Researcher: A phenylalanine on a strand of the target, a Cupin 2 conserved barrel domain protein, marks the site facing this antibody Fv.

The target sequence is: MHPGKQAVELCYSLAHAIVPVGETSLVHSLRTSEVYYILSGQAQMHIDDFAEFVVAGDAIYIPPNAKQFITNCGDEPLVFICIVDPAWRQEDETIFPR

The starting Fv is: VH: QVQLQESGPGLVKPSETLSLTCTVSGFSDIRYQWHWVRQAPGKGLEWLGVIRSSGSTSYNTPFTSRLTISVDTSKNQFSLKLSSVTAADTAVYYCARTASGATDHWGQGTLVTVSS VL: EIVLTQSPDFQSVTPKEKVTITCRASQSVSEFLHWYQQKPDQSPKLLIKHATTLESGIPSRFSGSGSGTDFTLTINSLEAEDAATYYCQQSFRRINTFGQGTKLEIK

Co-folded model of the target and the binder:
């Protein structure tokens, strides 16, 4: 969990995420839209049936209800920010088994 | 259906810049990535680089100082520039599209000869 | 970065026989390994994506297996039209790489 981010409840929430080398994030979907912006590292970004290679400086749009997870395929920690619009709520999230 | 077509000069002089354009018909999903691959006569396939929908690029290590890949979304085109060419750069050049890393569409290829 | 080594480099084969081509990666590429067929003077054609998935329109005599570092392309009953050069390619990391190729000829 990335500490120190403040969500803006009126429009969006912002989070800072780290995925260790060789690790994969939680498989989930949101009823809202989400953007990842990659700060460092390289990864395979999974959105539904697509897997796209991404690097630092890439912005990834994840449409509502799409299954998502990201795998760190590099030799360094994967670091990115997440923007969820409207602001993240637990009831918008569905978690899937791996 | 997606079709890719390479265009550009077939002959380039040593030390000059090789410049190719790939025209993409049947406009595609932004989740695709756009590559250049070449094949010297009688040799195997050599990956040159990619441009992603974000505009980010990655180039094969030997080409990082000489290669530029760019996109013109208004024309549905992406381009290759390879500077300071030598005879070793003589090859058939393919533009290509990947979906989830798999190259599902290839241009027909264009031969570029580097000669004085 | 990631080197793909195919075996064999060349094979002379008889129609109807089973043909096996291997690709070994110098480090894991997970399942991001793809197979292509190239006939003389033609562009490569995708056969198998993500190690095991047959591309639409490709005959079922082609199949792929493996994950991580060791991958295999199989042609179950070779046909004369399958004479070609076959390449593996990984897309797991920033720099994609191709294997050196395997040329199949008909006896």
């Amino acid at each position: 969990m990335h500490p120190g981010k403040q969500a803006v409840e009126l429009c969006y929430s912002l989070a800072h995420a780290i995925v260790p080398v060789g690790e994969t994030s939680l498989v989930h979907s949101l009823r809202t839209s989400e953007v990842y912006y990659i700060l460092s590292g390289q990864a395979q970004m999974h959105i539904d049936d697509f897997a796209e290679f991404v690097v630092a400086g890439d912005a990834i749009y994840i449409p509502p209800n799409a299954k998502q997870f990201i795998t760190n395929c590099g030799d360094e920690p994967l670091v990115f920010i997440c923007i969820v619009d409207p602001a993240w709520r637990q009831e918008d999230e569905t978690i899937f088994p791996r | 259906q997606v079709q890719l077509q390479e265009s550009g000069p077939g002959l380039v002089k040593p030390s000059e810049t090789l410049s190719l354009t790939c025209t993409v018909s049947g406009f595609s999903d932004i989740r695709y990535q756009w590559h250049w691959v070449r094949q010297a006569p009688g040799k195997g396939l050599e990956w040159l680089g990619v441009i992603r929908s974000s505009g980010s690029t990655s180039y094969n290590t030997p080409f990082t100082s000489r290669l530029t890949i760019s996109v013109d979304t208004s024309k549905n085109q992406f381009s290759l520039k390879l500077s300071s060419v030598t005879a070793a750069d003589t090859a058939v050049y393919y533009c290509a599209r990947t979906a989830s890393g798999a190259t599902d569409h290839w241009g027909q290829g264009t031969l570029v000869t580097v000669s004085s | 970065e990631i080197v793909l080594t195919q075996s064999p480099d060349f094979q002379s084969v008889t129609p109807k026989e089973k043909v096996t081509i291997t690709c070994r990666a110098s480090q894991s590429v997970s399942e991001f390994l793809h197979w292509y067929q190239q006939k003389p003077d033609q562009s490569p054609k995708l056969l198998i994506k993500h190690a095991t998935t047959l591309e639409s329109g490709i005959p079922s005599r082609f199949s792929g297996s493996g994950s991580g570092t060791d991958f295999t392309l199989t042609i179950n009953s070779l046909e004369a039209e399958d004479a070609a050069t076959y390449y593996c390619q990984q897309s797991f990391r920033r720099i994609n790489t191709f294997g050196q190729g395997t040329k199949l000829e008909i006896k």

Modeller: The structures and binding effects here all come from computation, not measurement. H: and L: mark the antibody's heavy and light chains, and target residues have no prefix. Numbering is sequential along each chain.

Researcher: H:Ser100 rests against Ala51 and hydrogen-bonds to its backbone. Should I expect better or worse binding from H:Ser100Ile?

Modeller: Far worse; predicted binding drops, and no reliable pose emerges. Isoleucine removes the hydroxyl and adds bulk, probably too much this close to the strand.

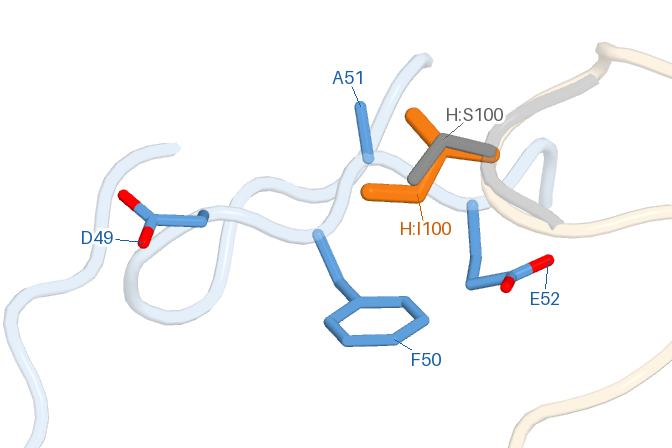
H:Ser100Ile is overlaid on the parent's pose near Phe50 and Ala51, with the old side chain gray, the new one orange and target residues blue. Dashes in these pictures mark polar contacts in a single prediction; some don't hold up in repeat predictions, and the text doesn't count them.

Researcher: Does H:Ser100Thr + L:Arg94Glu do anything? The serine contacts Ala51, while L:Arg94 lies against Phe53 and Val55 and bonds through its backbone to Gln42.

Modeller: Yes, it strengthens predicted binding and becomes the parent for further mutations. The pose shifts: H:Thr100, H:Asp29 and H:Tyr32 meet Phe50, and H:Gln33 bonds to Ala51's backbone. L:Glu94 keeps only Phe53, H:Ser54 loses Asp58, and L:Phe32 loses Ala51. Better burial of Phe50 may explain the gain, but neither mutation can be credited alone.

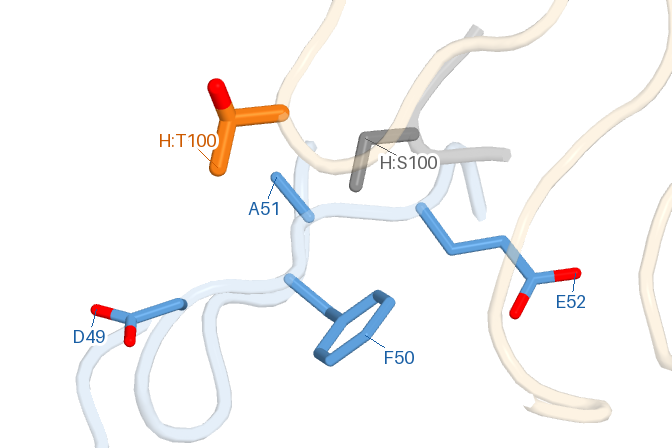
H:Ser100Thr is shown beside Asp49, Phe50, Ala51 and Glu52.

Researcher: H:Ala99 touches Phe50 and shares a backbone hydrogen bond with Ala51. Is H:Ala99Pro likely to gain or lose affinity?

Modeller: It is predicted to lose a great deal. Both interactions survive, so the contacts don't explain it. Proline's rigid ring may strain this parent's loop.

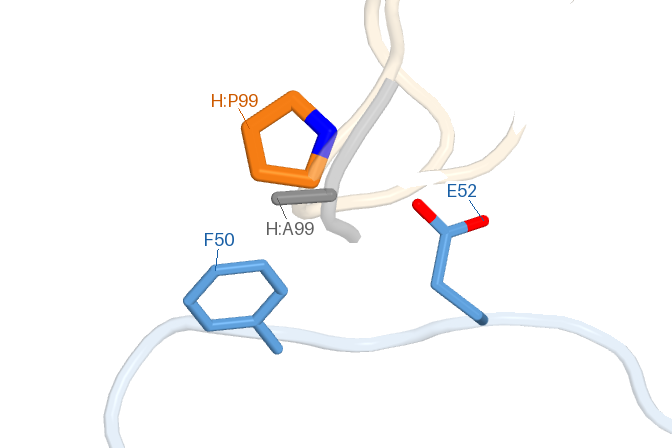
H:Ala99Pro appears near Phe50 and Glu52, with the parent overlaid on the new pose.

Researcher: H:Arg31 also leans on Phe50. I'm considering ordering H:Arg31Pro; is it better or worse than the parent?

Modeller: Far worse in the prediction, with no dependable placement on the target. Proline removes the long side chain covering the ring and may also distort CDR-H1.

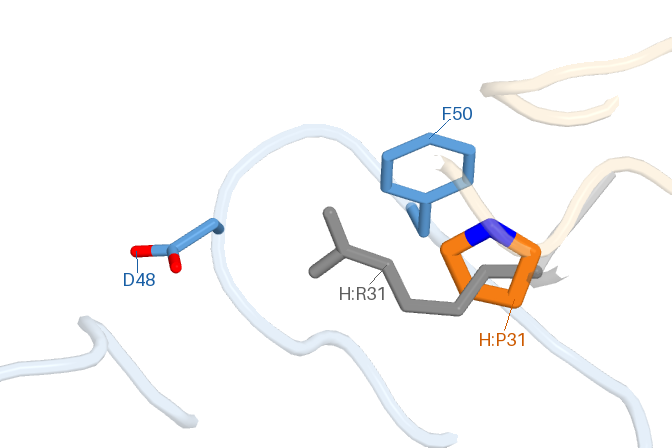
H:Arg31Pro is overlaid on the parent's pose near Asp48 and Phe50.

Researcher: Back at H:Ala99, against Phe50 and Ala51, does H:Ala99Asp change anything?

Modeller: Yes, it greatly weakens modelled binding. Aspartate only grazes Phe50 and loses the Ala51 bond. In the shifted pose, H:Asp29 and H:Tyr32 leave Phe50, and H:Gln33 leaves Ala51. A salt bridge from H:Arg31 to Asp49 and bonds from H:Ser54 and H:Ser56 to Asp58 don't compensate. A carboxylate probably sits poorly beside an aromatic ring with acidic neighbours.

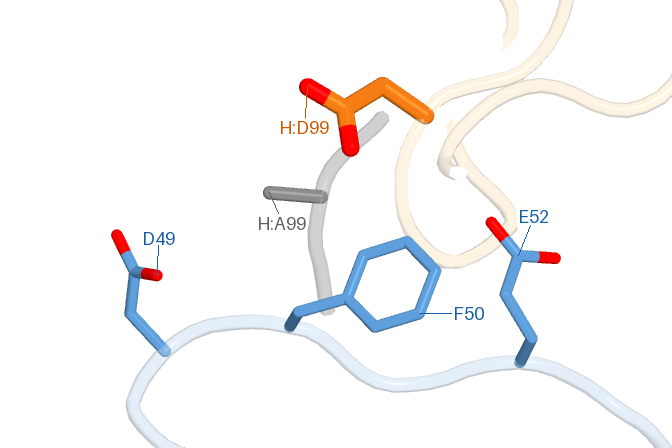
H:Ala99Asp is shown with Asp49, Phe50 and Glu52.

Researcher: Assess H:Ile30Ser + H:Thr98Ser. Neither original residue consistently touches the target.

Modeller: It is expected to gain affinity, and becomes the parent. The serines make no lasting contact either. Smaller side chains might help the loops settle around Phe50, though their separate effects are unknown.

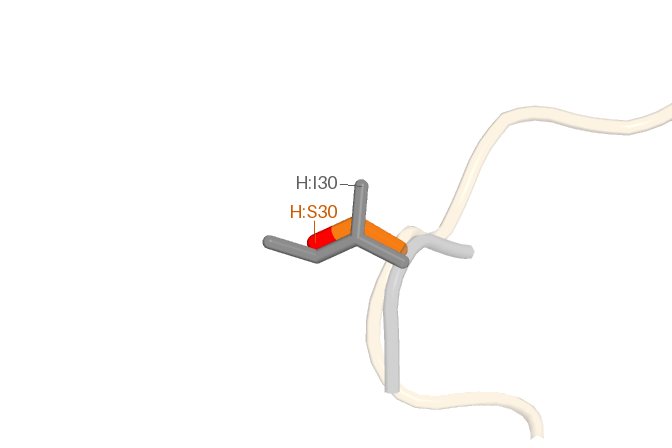
H:Ile30Ser is shown with no target residue close enough to draw.

Researcher: L:Phe92 sits against Cys73, and its backbone bonds to Gln44. Is L:Phe92Tyr better or worse?

Modeller: Worse; predicted binding drops. Tyrosine keeps those contacts, but the pose moves. H:Asp29 leaves Phe50, while H:Gln33 and H:Arg52 trade Ala51 and Glu52 for Phe53's backbone, with H:Arg52 also reaching Val55. Accommodating the extra hydroxyl may displace the heavy chain.

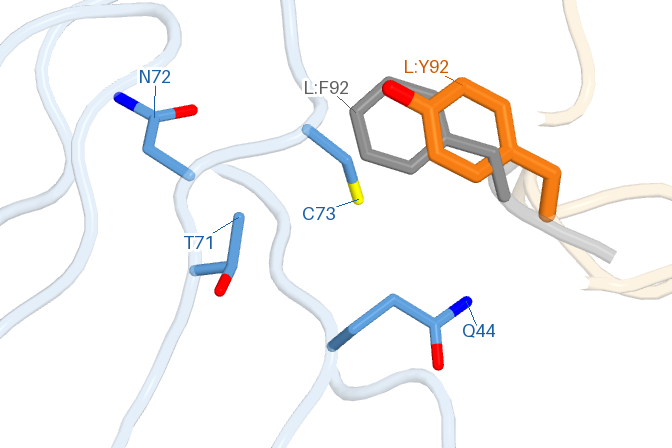
L:Phe92Tyr is shown with Gln44, Thr71, Asn72 and Cys73.

Researcher: Does H:Ala99Pro + L:Arg93Lys do anything? The alanine contacts Phe50 and Ala51; the arginine bonds to Cys73's backbone and forms a salt bridge with Asp75.

Modeller: Not really; it is predicted to be neutral, so the parent stays. Those contacts persist, though H:Asp29 leaves Phe50. Either lysine offsets proline's earlier cost, or this parent tolerates proline better.

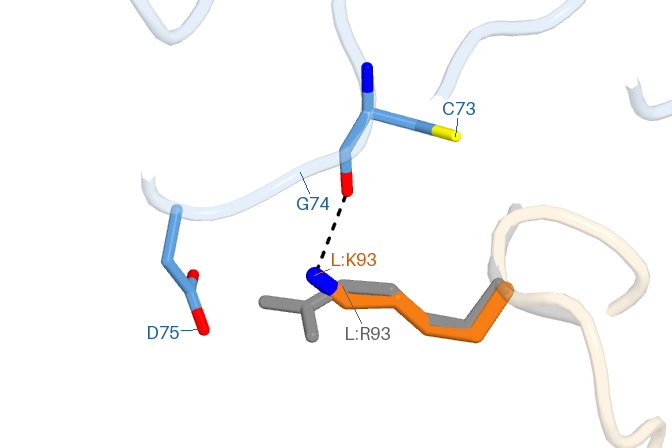
L:Arg93Lys, from the paired mutations, is shown with Cys73, Gly74 and Asp75.

Researcher: Then assess L:Arg93Lys alone, at that same contact with Cys73 and Asp75.

Modeller: Predicted affinity holds, and the parent is unchanged. Lysine preserves both interactions, so either positive side chain seems adequate. With no benefit from lysine alone, the parent's new serines are the likelier reason proline is tolerated.

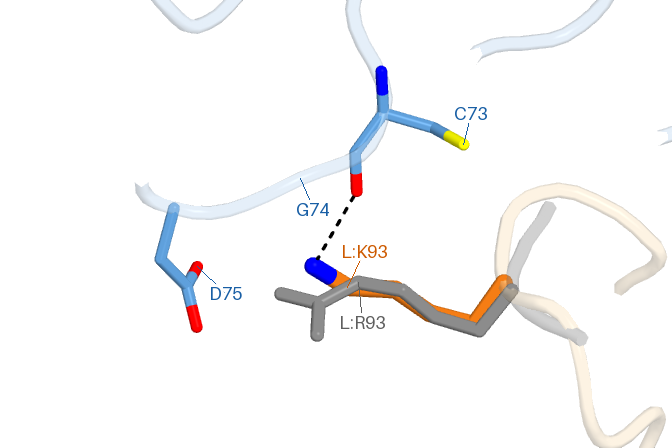
L:Arg93Lys alone is shown with Cys73, Gly74 and Asp75.

Researcher: L:Ser30 has no regular partner on the target. Is L:Ser30Lys better or worse than the parent?

Modeller: Worse; computed binding falls. Lysine finds no partner either, but the pose shifts. H:Gln33 and H:Arg52 move from Ala51 and Glu52 to Phe53's backbone, H:Asp29 leaves Phe50, and H:Arg31 gains Ile47. The cost seems indirect, arising from that repositioning.

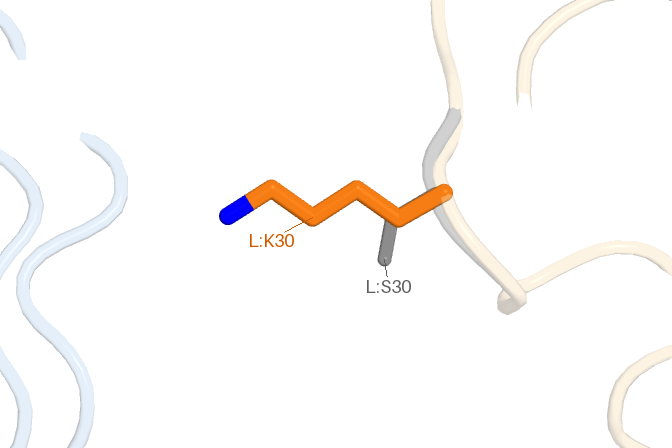
L:Ser30Lys appears with the parent overlaid on the new pose and no target residue nearby.

Researcher: Does L:Ser30Lys + L:Arg93Lys have any effect? It changes that unengaged serine and the arginine holding Cys73 and Asp75.

Modeller: Yes, it weakens predicted binding. L:Lys30 brushes Thr71, while L:Lys93 keeps Cys73 but loses the salt bridge. The heavy chain shifts much as before. Given the single mutations, L:Ser30Lys is the likelier cause.

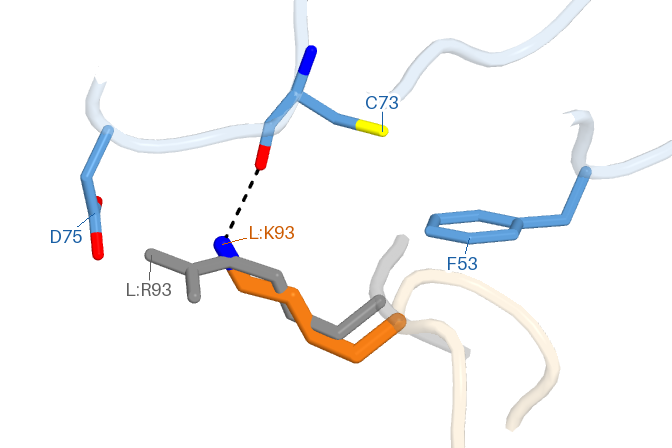
L:Arg93Lys is shown with Phe53, Cys73 and Asp75.

Researcher: H:Arg52 lies along Glu52 and Phe53 of the target. Is H:Arg52His likely to gain or lose affinity?

Modeller: It is expected to lose affinity. Histidine makes no sustained contact. It probably lacks the reach, and being mostly uncharged, it would complement the glutamate less well.

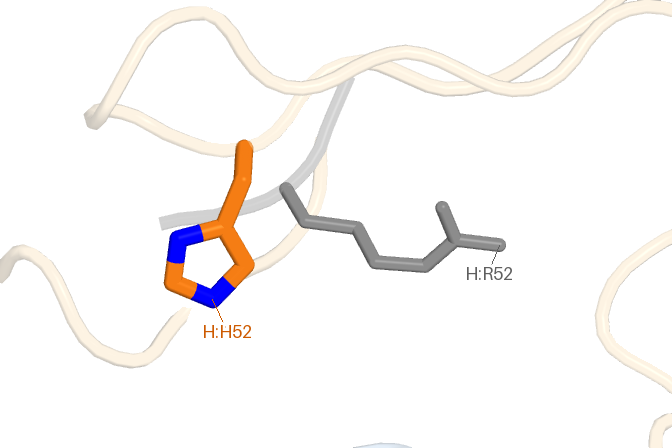
H:Arg52His appears with the parent overlaid on the new pose and no target residue within drawing range.

Researcher: What about ordering L:Val29Ala + L:Ser30Lys? Neither parent residue steadily engages the target.

Modeller: Predicted binding is worse. L:Ala29 stays out of contact, L:Lys30 skims Thr71, and the heavy chain again slides toward Phe53's backbone. Shrinking the neighbouring valine apparently doesn't relieve the lysine's effect.

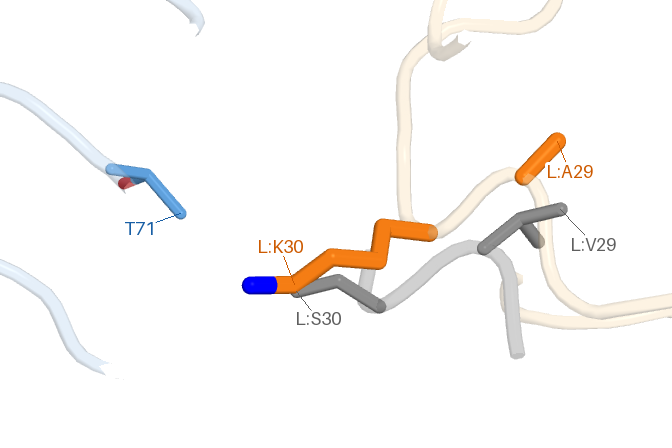
L:Val29Ala + L:Ser30Lys is shown with Thr71.

Researcher: L:Glu31 also lacks a stable target contact. Does L:Glu31Asp do anything at all?

Modeller: Yes, it strengthens predicted binding and becomes the parent. Aspartate stays unengaged, but on the other chain H:Arg31 gains contact with Ile47 and a hydrogen bond to Tyr61's backbone. These may account for the gain, though how the shorter acid brings them about is unclear.

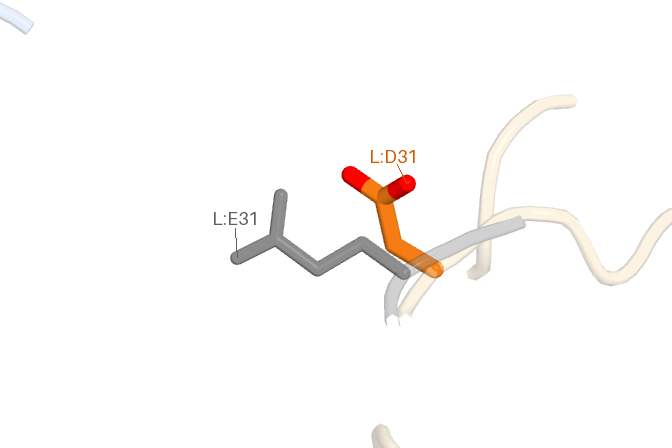
L:Glu31Asp is shown with no target residue near enough to include.

Researcher: Assess H:Ala99Gln + L:Glu94Arg. The alanine meets Phe50 and Ala51, and the glutamate rests on Phe53.

Modeller: It is predicted to lose affinity. Glutamine keeps alanine's contacts and adds Asp49, including a bond to its backbone, while L:Arg94 still meets Phe53. However, H:Arg31 loses Ile47 and Tyr61, which may outweigh the additions. Neither mutation can be blamed alone.

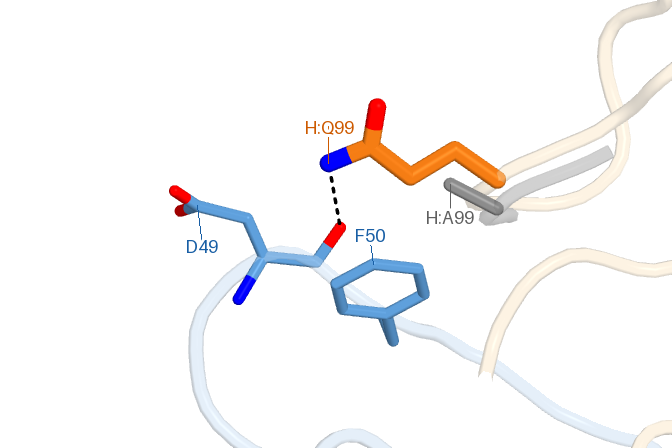
H:Ala99Gln is shown with Asp49 and Phe50.

Researcher: H:Tyr32 presses against Phe50. Does H:Tyr32Ala come out better or worse?

Modeller: Worse; modelled binding drops. Alanine hardly reaches Phe50, H:Thr100 loses it too, and H:Arg31 releases Ile47 and Tyr61. The tyrosine ring probably both covers Phe50 and positions its neighbours.

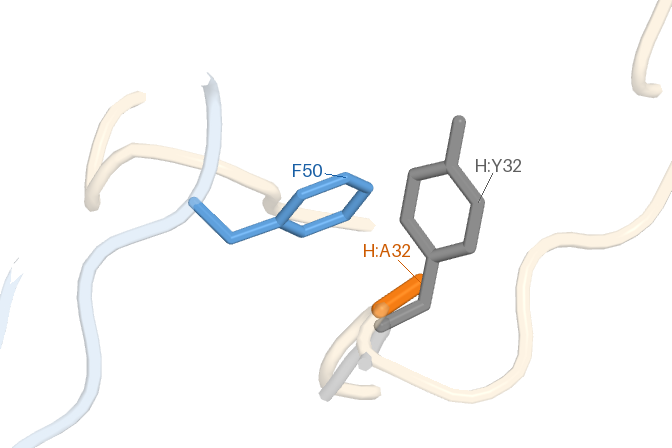
H:Tyr32Ala is shown beside Phe50.

Researcher: H:Thr100 now touches Phe50 and Ala51, and L:Phe32 lies against Gln44 and His46. Does H:Thr100Gln + L:Phe32Ser make a difference?

Modeller: Yes, it sharply weakens predicted binding, leaving no trustworthy pose. Glutamine may crowd the strand while serine removes an aromatic surface, but their contributions can't be separated.

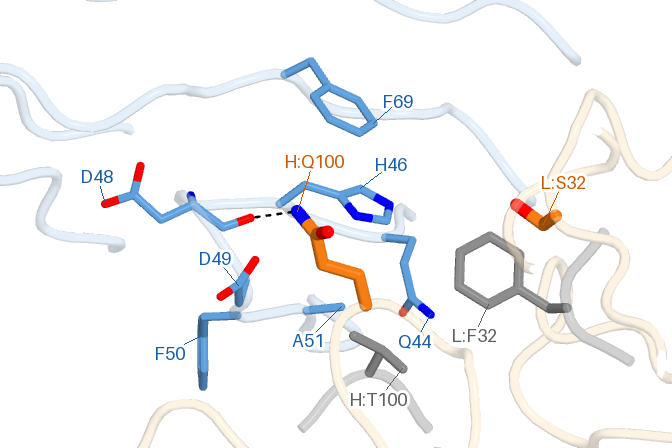
H:Thr100Gln + L:Phe32Ser is shown with target residues including Gln44, His46, Phe50 and Ala51.

Researcher: Which design is best overall?

Modeller: The one carrying H:Ile30Ser + H:Thr98Ser + H:Ser100Thr + L:Glu31Asp + L:Arg94Glu. It is predicted to bind far better than the start, with a confidently modelled interface.

Its sequence is: VH: QVQLQESGPGLVKPSETLSLTCTVSGFSDSRYQWHWVRQAPGKGLEWLGVIRSSGSTSYNTPFTSRLTISVDTSKNQFSLKLSSVTAADTAVYYCARSATGATDHWGQGTLVTVSS VL: EIVLTQSPDFQSVTPKEKVTITCRASQSVSDFLHWYQQKPDQSPKLLIKHATTLESGIPSRFSGSGSGTDFTLTINSLEAEDAATYYCQQSFREINTFGQGTKLEIK

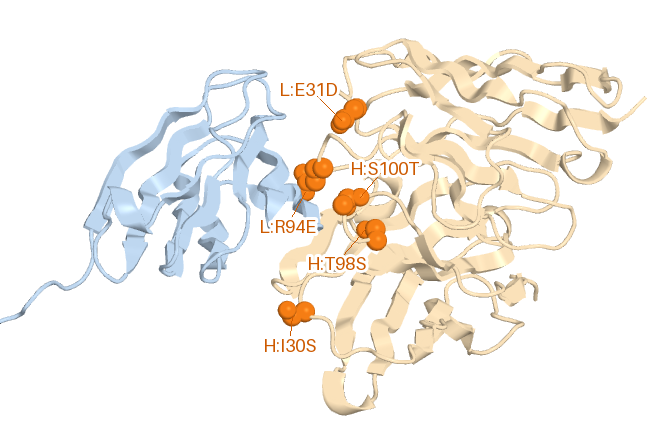
The whole final complex shows the target in pale blue, the binder in pale orange, and side chains differing from the start as orange spheres.

Researcher: What does this target want from a binder?

Modeller: The predictions favor surrounding Phe50 with a long arginine at H:31, an aromatic ring at H:32, and compact residues at H:99 and H:100, here alanine and threonine. H:Arg31 also reaches Ile47 and Tyr61, while H:Gln33 and the H:Ala99 backbone hydrogen-bond to Ala51's backbone. Further along, they favor arginine at H:52 across Glu52 and Phe53, with H:Ser53 bonding to Glu52 and L:Glu94 touching Phe53.

On the light chain, they favor phenylalanine at L:32 against Gln44 and His46, and at L:92 against Thr71 and Cys73. The backbones of L:Ser91 and L:Phe92 hold Gln44, and either arginine or lysine at L:93 pairs with Asp75. Shorter side chains just outside the interface can also help.

They disfavor isoleucine at H:100, aspartate at H:99, proline at H:31, shortening H:32 or H:52, tyrosine at L:92 and lysine at L:30. Proline at H:99 is a risk that seems to depend on the surrounding loops.